# Study Guide: A Nanobody on a DUF2829 Domain

## The target and its site

The target is a DUF2829 domain-containing protein from Hyphomicrobiales; the chain shown may be only one domain of it.

Target sequence: MITSHEAIKAVREGHRIARSGWNGKGMYVYRYDVEGFKPVLVICTASGAHQMGWVFSQDDIFSDDWEIIQ

The binder is a nanobody, a single antibody domain that usually reaches its target through three loops, CDR1, CDR2 and CDR3. Its residues are numbered sequentially along the chain shown, not by an antibody scheme.

Starting binder sequence: QVQLQESGGGLVQAGGSLRLSCAASGNIFSIRGMGWYRQAPGKEREFVASIESSGSTNYADSVKGRFTISRDNAKNTVYLQMNSLKPEDTAVYYCAVLATLRGPGSGPRLYWGQGTQVTVSS

Here is the predicted structure of the unmutated complex.
Amino acid sequence: MITSHEAIKAVREGHRIARSGWNGKGMYVYRYDVEGFKPVLVICTASGAHQMGWVFSQDDIFSDDWEIIQ
Amino acid sequence: QVQLQESGGGLVQAGGSLRLSCAASGNIFSIRGMGWYRQAPGKEREFVASIESSGSTNYADSVKGRFTISRDNAKNTVYLQMNSLKPEDTAVYYCAVLATLRGPGSGPRLYWGQGTQVTVSS
């Protein structure tokens, strides 16, 4: 498990990240890029839908249960 | 499952103006923004302008100061005001939306319109 600081670095570098507290619901956050648009964070939700524009909540920022996943 | 409906292309004299519009519809779950790309004969498609859902805009250097991208308050519709047109602006202009679809399995991608021809005569 890693800090939110380490998780932010990892997702900016192209890794998928998730919190252990999401309890294996298959949720993860990743970076997406395409020419013409700024990079965006995307969450794959528990239902499998992808939502662009994901932001860290206060709880996410102050949690240390982050993981890098593949 | 995404439909993009473009309009506003045509033939115009150099120095003239055109306004393109595009509306996106379909089973869209999230939108990052919309934009315009163009492809001249024998060339690769190139970025022209985009407007993100936040309202942030971006322009290719070749069109800065001449083209203005905007959207109306009913999200999913984008406009490109093209002023001071030059013959080198002649191309097929494609509307695009950066979106994800409802339901599992689809990640982000650009969805494309059919394109509208802009021809600038000298």

Every effect described here rests on how a structure prediction model rates the interface, and the structures are modelled too; nothing has been measured.

The site on the target combines strand residues (Tyr30, Tyr32, Val40, Val42, Gly48, His50, Gln51, Met52) with loop residues (Val34, Glu35, Gly36, Phe37, Lys38, Gly53). It is rich in aromatic and hydrophobic side chains, and it also offers exposed backbone for hydrogen bonds. In the starting model, binder CDR3 covers Tyr32, Val34 and Met52, CDR1 lies along His50 to Met52, and CDR2 meets Gly36 to Lys38. Binder framework residues Tyr37 and Phe47 reach Glu35 and Gly36.

Each candidate below changes the parent sequence, meaning the best design so far. Try to guess each result before reading on.

## CDR3 and CDR1 over the hydrophobic face

What happens when Arg109Ile swaps a long, charged side chain in CDR3 for a shorter, hydrophobic one? The candidate is a far poorer predicted binder, and the parent sequence stays. Arg109 only grazes target Tyr32, and the model cannot place the isoleucine version with confidence. So slight a contact does not explain so large a loss.

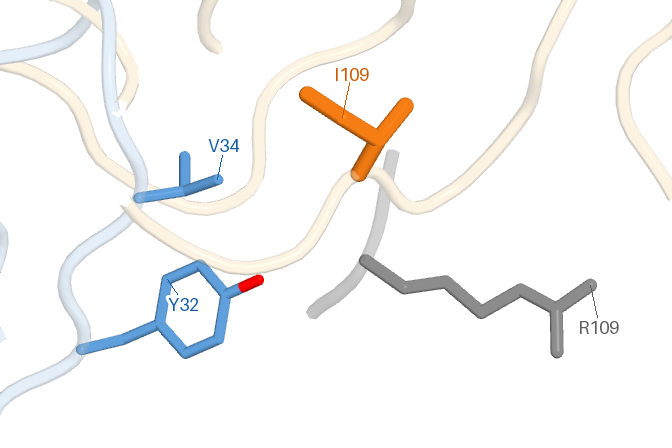
Arg109Ile laid onto the earlier design's pose, with the old side chain in gray, the new one in orange and target Tyr32 and Val34 in blue. In every panel, a dashed line is a polar contact in that particular model; the text follows the consensus of the predictions, so the two can differ.

Could Leu110Trp, also in CDR3, make use of a larger, aromatic side chain? Predicted affinity falls sharply, so the parent sequence is kept. Leu110 packs against target Val34, whereas the tryptophan version has no reliable modelled position. One inference is that the space beside Val34 suits leucine but not something so much bigger.

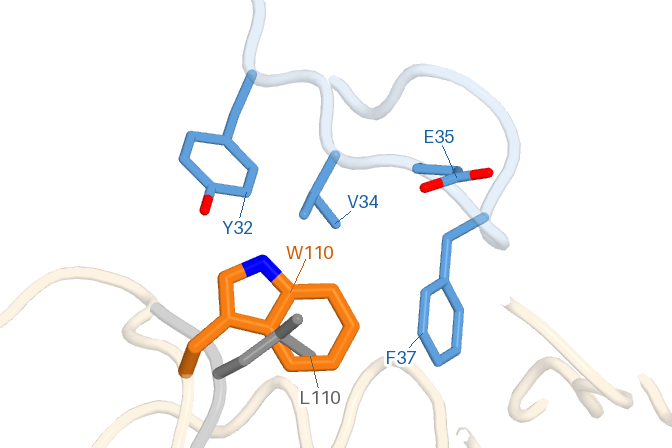
Leu110Trp laid onto the earlier design's pose, near target Tyr32, Val34, Glu35 and Phe37.

In CDR1, what does Gly33Ile do by adding a side chain where there was none? By the model, this candidate is much less likely to bind, and the parent sequence is unchanged. Gly33 lightly touches target Phe37; with isoleucine, the placement becomes uncertain. The added bulk may be too much for such a close spot.

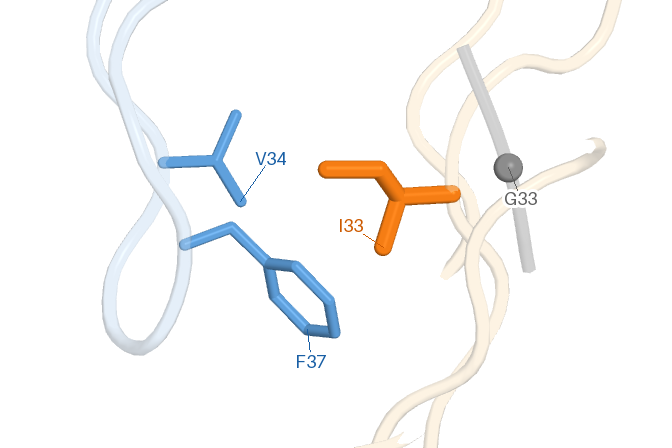
Gly33Ile, with target Val34 and Phe37.

How much does a hydroxyl matter in CDR3? Thr100Val removes one while keeping the size similar. Predicted affinity holds about level, and the mutation is not carried forward. Thr100's side chain hydrogen-bonds to the backbone of target His50 and packs on His50 and Met52. Valine keeps the packing but loses the hydrogen bond. Elsewhere, binder Leu110 gains Phe37, while binder Phe29 loses Ala49, His50 and Gln51. Perhaps the retained packing makes up for much of what is lost.

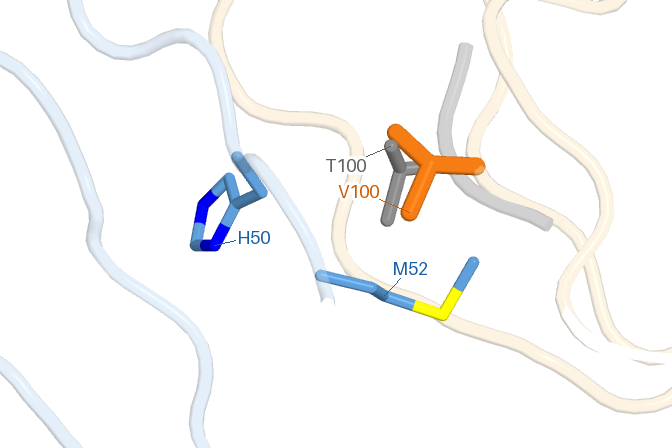
Thr100Val, with target His50 and Met52.

What if Arg32Ile/Arg109Lys removes a charge in CDR1 but preserves one in CDR3? This pair is a far poorer predicted binder, so the parent sequence remains. Arg32 hydrogen-bonds to the backbone of target Lys38 and Pro39 and packs on Val40 and Met52, while Arg109 just brushes Tyr32. Neither replacement has a trustworthy pose. Isoleucine cannot make Arg32's side-chain hydrogen bonds, which may contribute, but the two mutations cannot be separated.

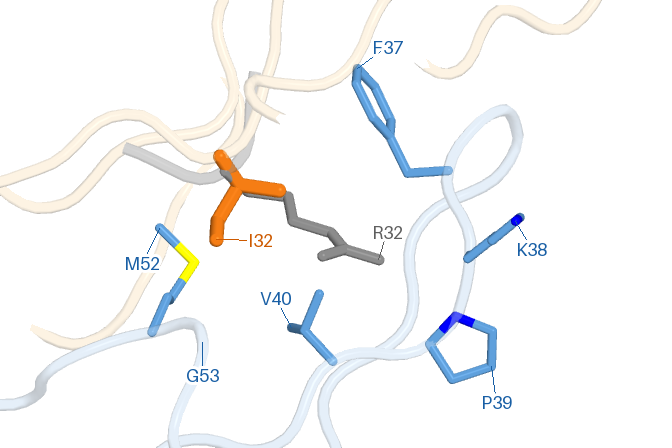
Arg32Ile, with target Phe37, Lys38, Pro39, Val40, Met52 and Gly53.

## CDR1 beside Met52

Does Ile31His/Ser56Thr, one mutation in CDR1 and one in CDR2, help by changing polarity and size? It is a poorer predicted binder, and the parent sequence stands. Residue 31 has only a light contact with target Met52 before and after. Ser56 touches Lys38 faintly, and Thr56 has no steady contact. Binder Arg32 also loses its hydrogen bond to the Lys38 backbone. These small shifts do not clearly explain the result or show which mutation matters.

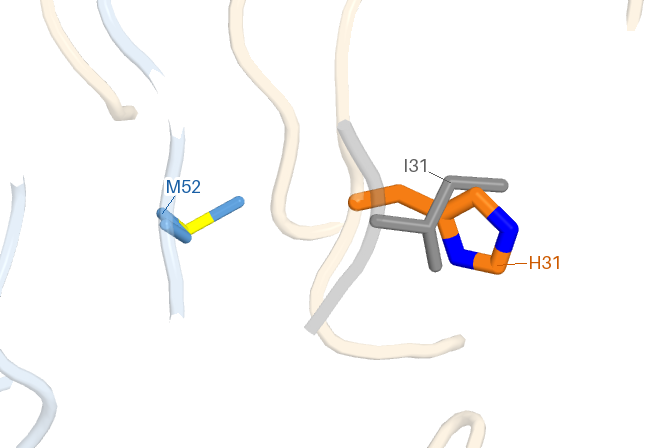
Ile31His, with target Met52.

What does Ser30Gln bring to CDR1 with a longer side chain that is still polar? Predicted affinity rises, and this candidate becomes the new parent sequence. Ser30 packs on target Gln51 and hydrogen-bonds to the Met52 backbone; Gln30 keeps both and adds packing on Met52. The extra length probably helps it cover more surface. The gain comes even though Phe29 loses Ala49 and His50, and Arg32 loses its hydrogen bond to Lys38.

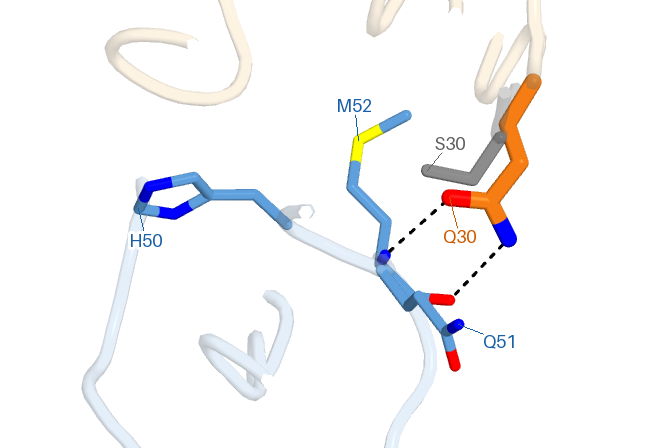
Ser30Gln, with target His50, Gln51 and Met52.

## Across CDR2 and CDR3

Can Ser50Gln/Pro108Phe enlarge CDR2 and CDR3 together? By the model, the candidate is much less likely to bind, so the Gln30 parent sequence is retained. Ser50 hydrogen-bonds to the backbone of target Gly36 and packs on Phe37, while Pro108 packs on Tyr32, Val42 and Met52. Neither new side chain is placed confidently. Crowding is a reasonable inference, but the pair does not show where.

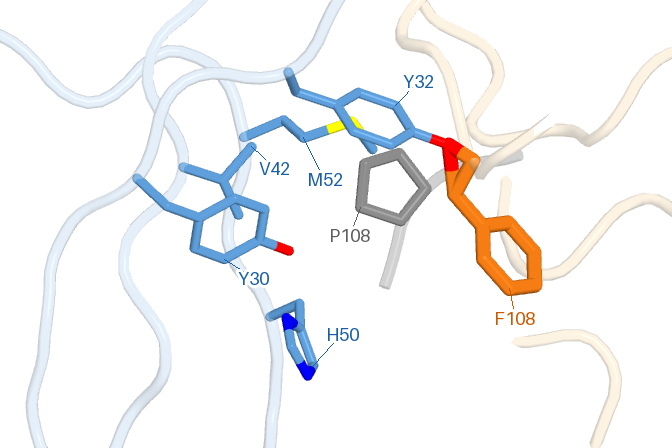
Pro108Phe, with target Tyr30, Tyr32, Val42, His50 and Met52.

What about Ala99Trp/Gly103Leu, which puts larger hydrophobic side chains at two small CDR3 positions? Predicted affinity drops steeply, and the parent sequence does not change. Ala99 makes slight contact with target Met52, and Gly103 with Ala49; the model finds no dependable position for either replacement. Added bulk may disturb the loop, though the mutations are not tested apart.

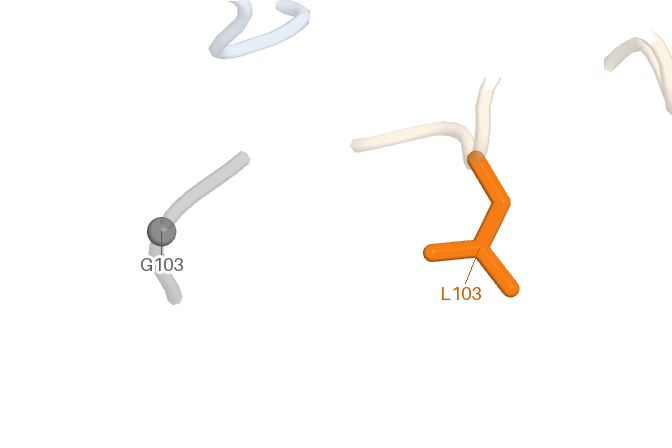
Gly103Leu laid onto the earlier design's pose, with no target residue close enough to be drawn.

Is Ser106Asn, a polar-for-polar exchange in CDR3, enough to shift the balance? The candidate is about as good a predicted binder as its parent sequence, and it is not adopted. Residue 106 just reaches target His50 in both versions. Nearby, Thr100 regains packing on His50 and a hydrogen bond to its backbone, yet this brings no clear predicted gain.

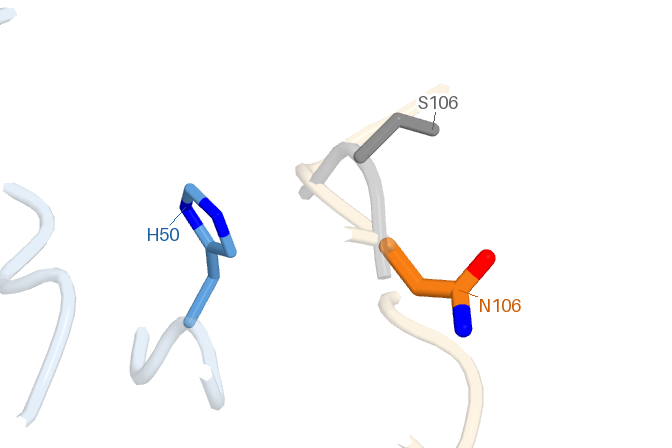
Ser106Asn, with target His50.

Would Pro108Ile place a better hydrophobic side chain in CDR3? It is a poorer predicted binder, leaving the parent sequence in place. Pro108 packs on target Tyr32, Val42 and Met52; Ile108 keeps all three and adds Tyr30. Arg32 also regains its hydrogen bond to the Lys38 backbone, and Thr100 packs on His50. The contacts look richer, so they do not explain the decline.

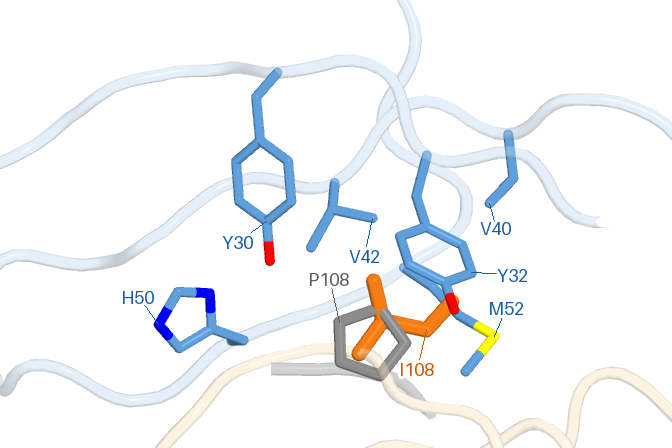
Pro108Ile, with target Tyr30, Tyr32, Val40, Val42, His50 and Met52.

Does Asn58Tyr/Pro108Ile fare differently, now that an aromatic residue in CDR2 joins the same CDR3 mutation? Again predicted affinity falls, and the parent sequence is kept. Asn58 barely meets target Gly36, while Tyr58 packs on Lys38. Ile108 makes the same contacts as before. Since Pro108Ile alone also lowers the prediction, this result does not isolate a fault in Tyr58.

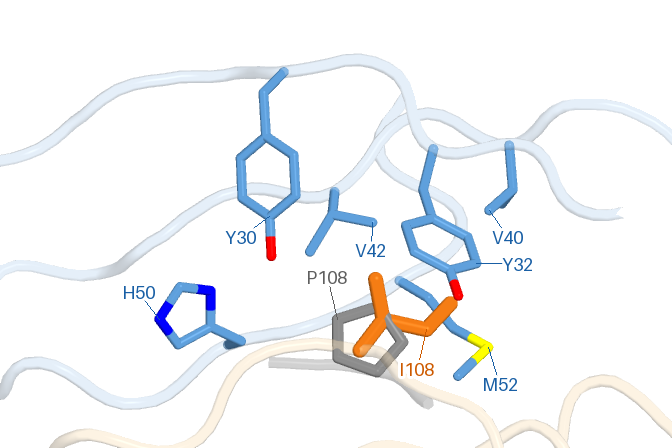
Pro108Ile in the candidate that also carries Asn58Tyr, with target Tyr30, Tyr32, Val40, Val42, His50 and Met52.

## Ser50 and its neighbours

What follows from Arg32Gly/Ser50Ile, which strips a side chain from CDR1 and makes a CDR2 position hydrophobic? The pair is less likely to bind, by the model, and the parent sequence holds. Arg32 packs on target Val40 and Met52, but Gly32 only skims Met52. Ile50 packs on Gly36 and Phe37 but gives up Ser50's hydrogen bond to the Gly36 backbone. Lost packing at 32 and lost polarity at 50 are both plausible causes, and they cannot be told apart.

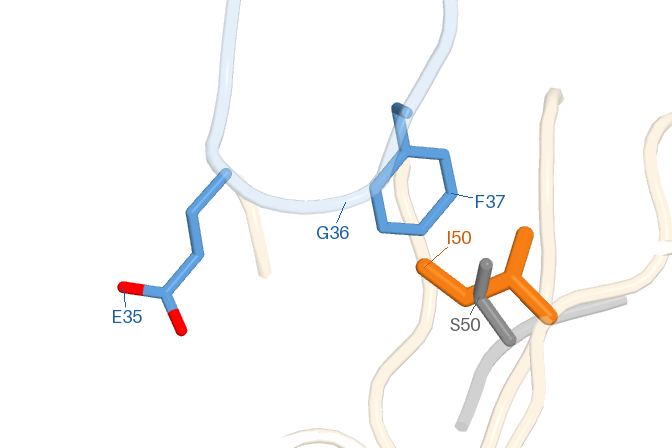
Ser50Ile, with target Glu35, Gly36 and Phe37.

Can Ser50Gln/Leu98Tyr do better by keeping CDR2 polar and adding an aromatic ring in CDR3? This is a poorer predicted binder, and the parent sequence stays. Gln50 keeps the hydrogen bond to target Gly36 and the packing on Phe37, adding packing on Gly36. Tyr98 keeps Leu98's contacts with Tyr32, Val34 and Phe37 and gains Met52. Binder Glu52, however, loses its hydrogen bond to and packing on Lys38. With gains and losses side by side, the contacts do not settle the cause.

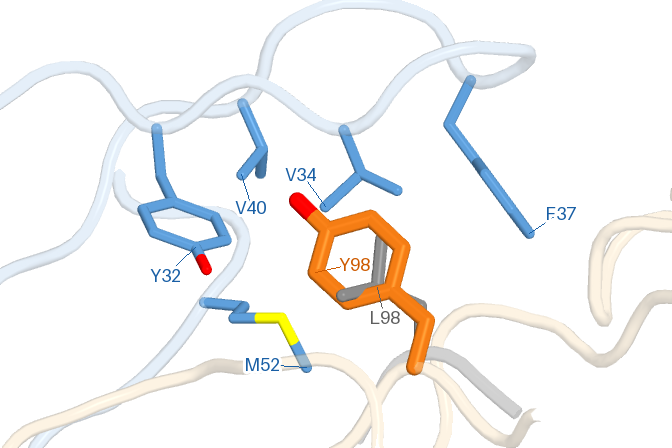
Leu98Tyr, with target Tyr32, Val34, Phe37, Val40 and Met52.

## The His50 to Gly53 strip and the Phe37 loop

What does Thr100Ile/Gly107Lys do in CDR3, pairing a larger hydrophobic residue with a long, charged one? Predicted affinity rises, and both mutations enter the new parent sequence. Thr100 packs only on target Met52 in this parent, while Ile100 packs on His50, Gln51 and Met52. Gly107 merely touches Tyr30 and His50, whereas Lys107 packs on His50. Greater reach at both positions may help, but their shares are unknown.

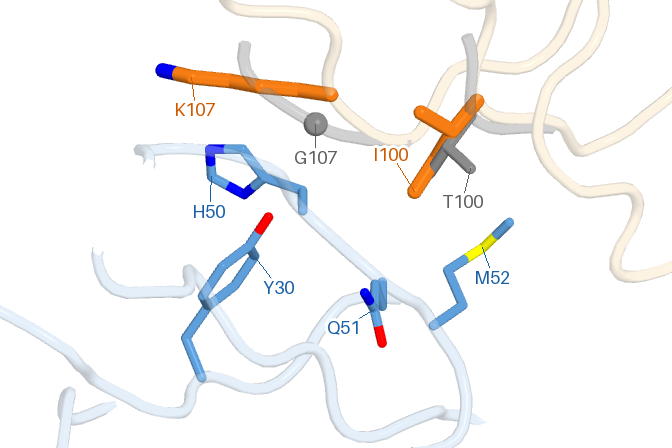
Thr100Ile and Gly107Lys, with target Tyr30, His50, Gln51 and Met52.

How does Arg32Trp/Asn58Met fare, with a large aromatic residue in CDR1 and a hydrophobic one in CDR2? The candidate is a better predicted binder and becomes the parent sequence. Arg32 packs on target Val40 and Met52; Trp32 keeps both and adds Gly53. Asn58 scarcely contacts Gly36, while Met58 packs on Gly36 and Phe37. Glu52 loses its hydrogen bond to Lys38. Broader hydrophobic cover probably outweighs that loss, though neither mutation is credited alone.

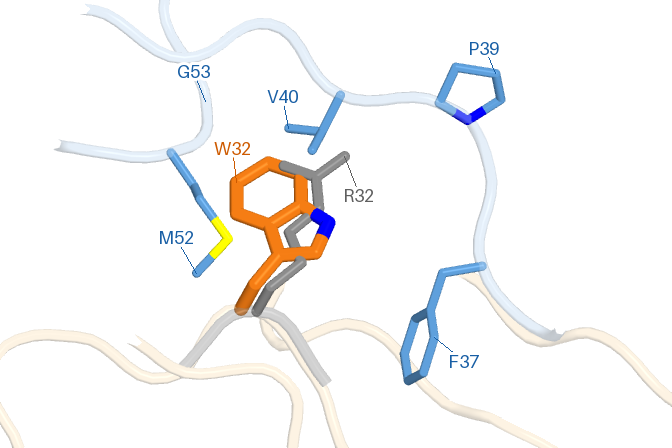
Arg32Trp, with target Phe37, Pro39, Val40, Met52 and Gly53.

## The final interface

The overall best is this last candidate, carrying Ser30Gln/Arg32Trp/Asn58Met/Thr100Ile/Gly107Lys relative to the start. It is a far better predicted binder than the starting design, with a confidently modelled interface.

Final binder sequence: QVQLQESGGGLVQAGGSLRLSCAASGNIFQIWGMGWYRQAPGKEREFVASIESSGSTMYADSVKGRFTISRDNAKNTVYLQMNSLKPEDTAVYYCAVLAILRGPGSKPRLYWGQGTQVTVSS

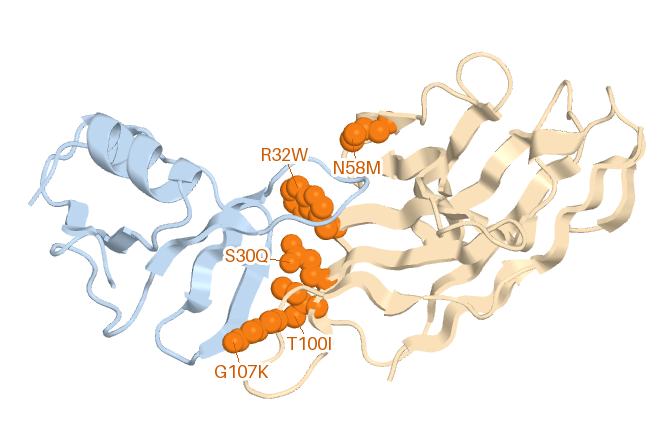
The whole final complex, with the target in pale blue, the binder in pale orange and the side chains that differ from the start as orange spheres.

## What this target wants from a binder

Along target His50 to Gly53, the predictions favor broad cover: a long polar residue at binder position 30, which also hydrogen-bonds to the Met52 backbone, and, within successful pairs, tryptophan at 32 and isoleucine at 100 with lysine at 107. Valine at 100 alone, in the starting design, changes little.

Around target Gly36 and Phe37, they favor methionine at 58, though it is tested only alongside Trp32. Serine at 50 remains the safest choice, since every pair that replaces it does worse, even when glutamine keeps its hydrogen bond. Tyr37 and Phe47 support this side of the final model but are never varied.

In the centre, leucine at 98 and 110 and proline at 108 cover Tyr32, Val34, Val42 and Met52. Pro108Ile lowers the prediction even with added contacts, so more contact is not always better. The predictions also advise against tryptophan at 110, isoleucine at 33 and isoleucine at 109. Bulk at 99 and 103 together is equally unpromising, though which position objects remains open.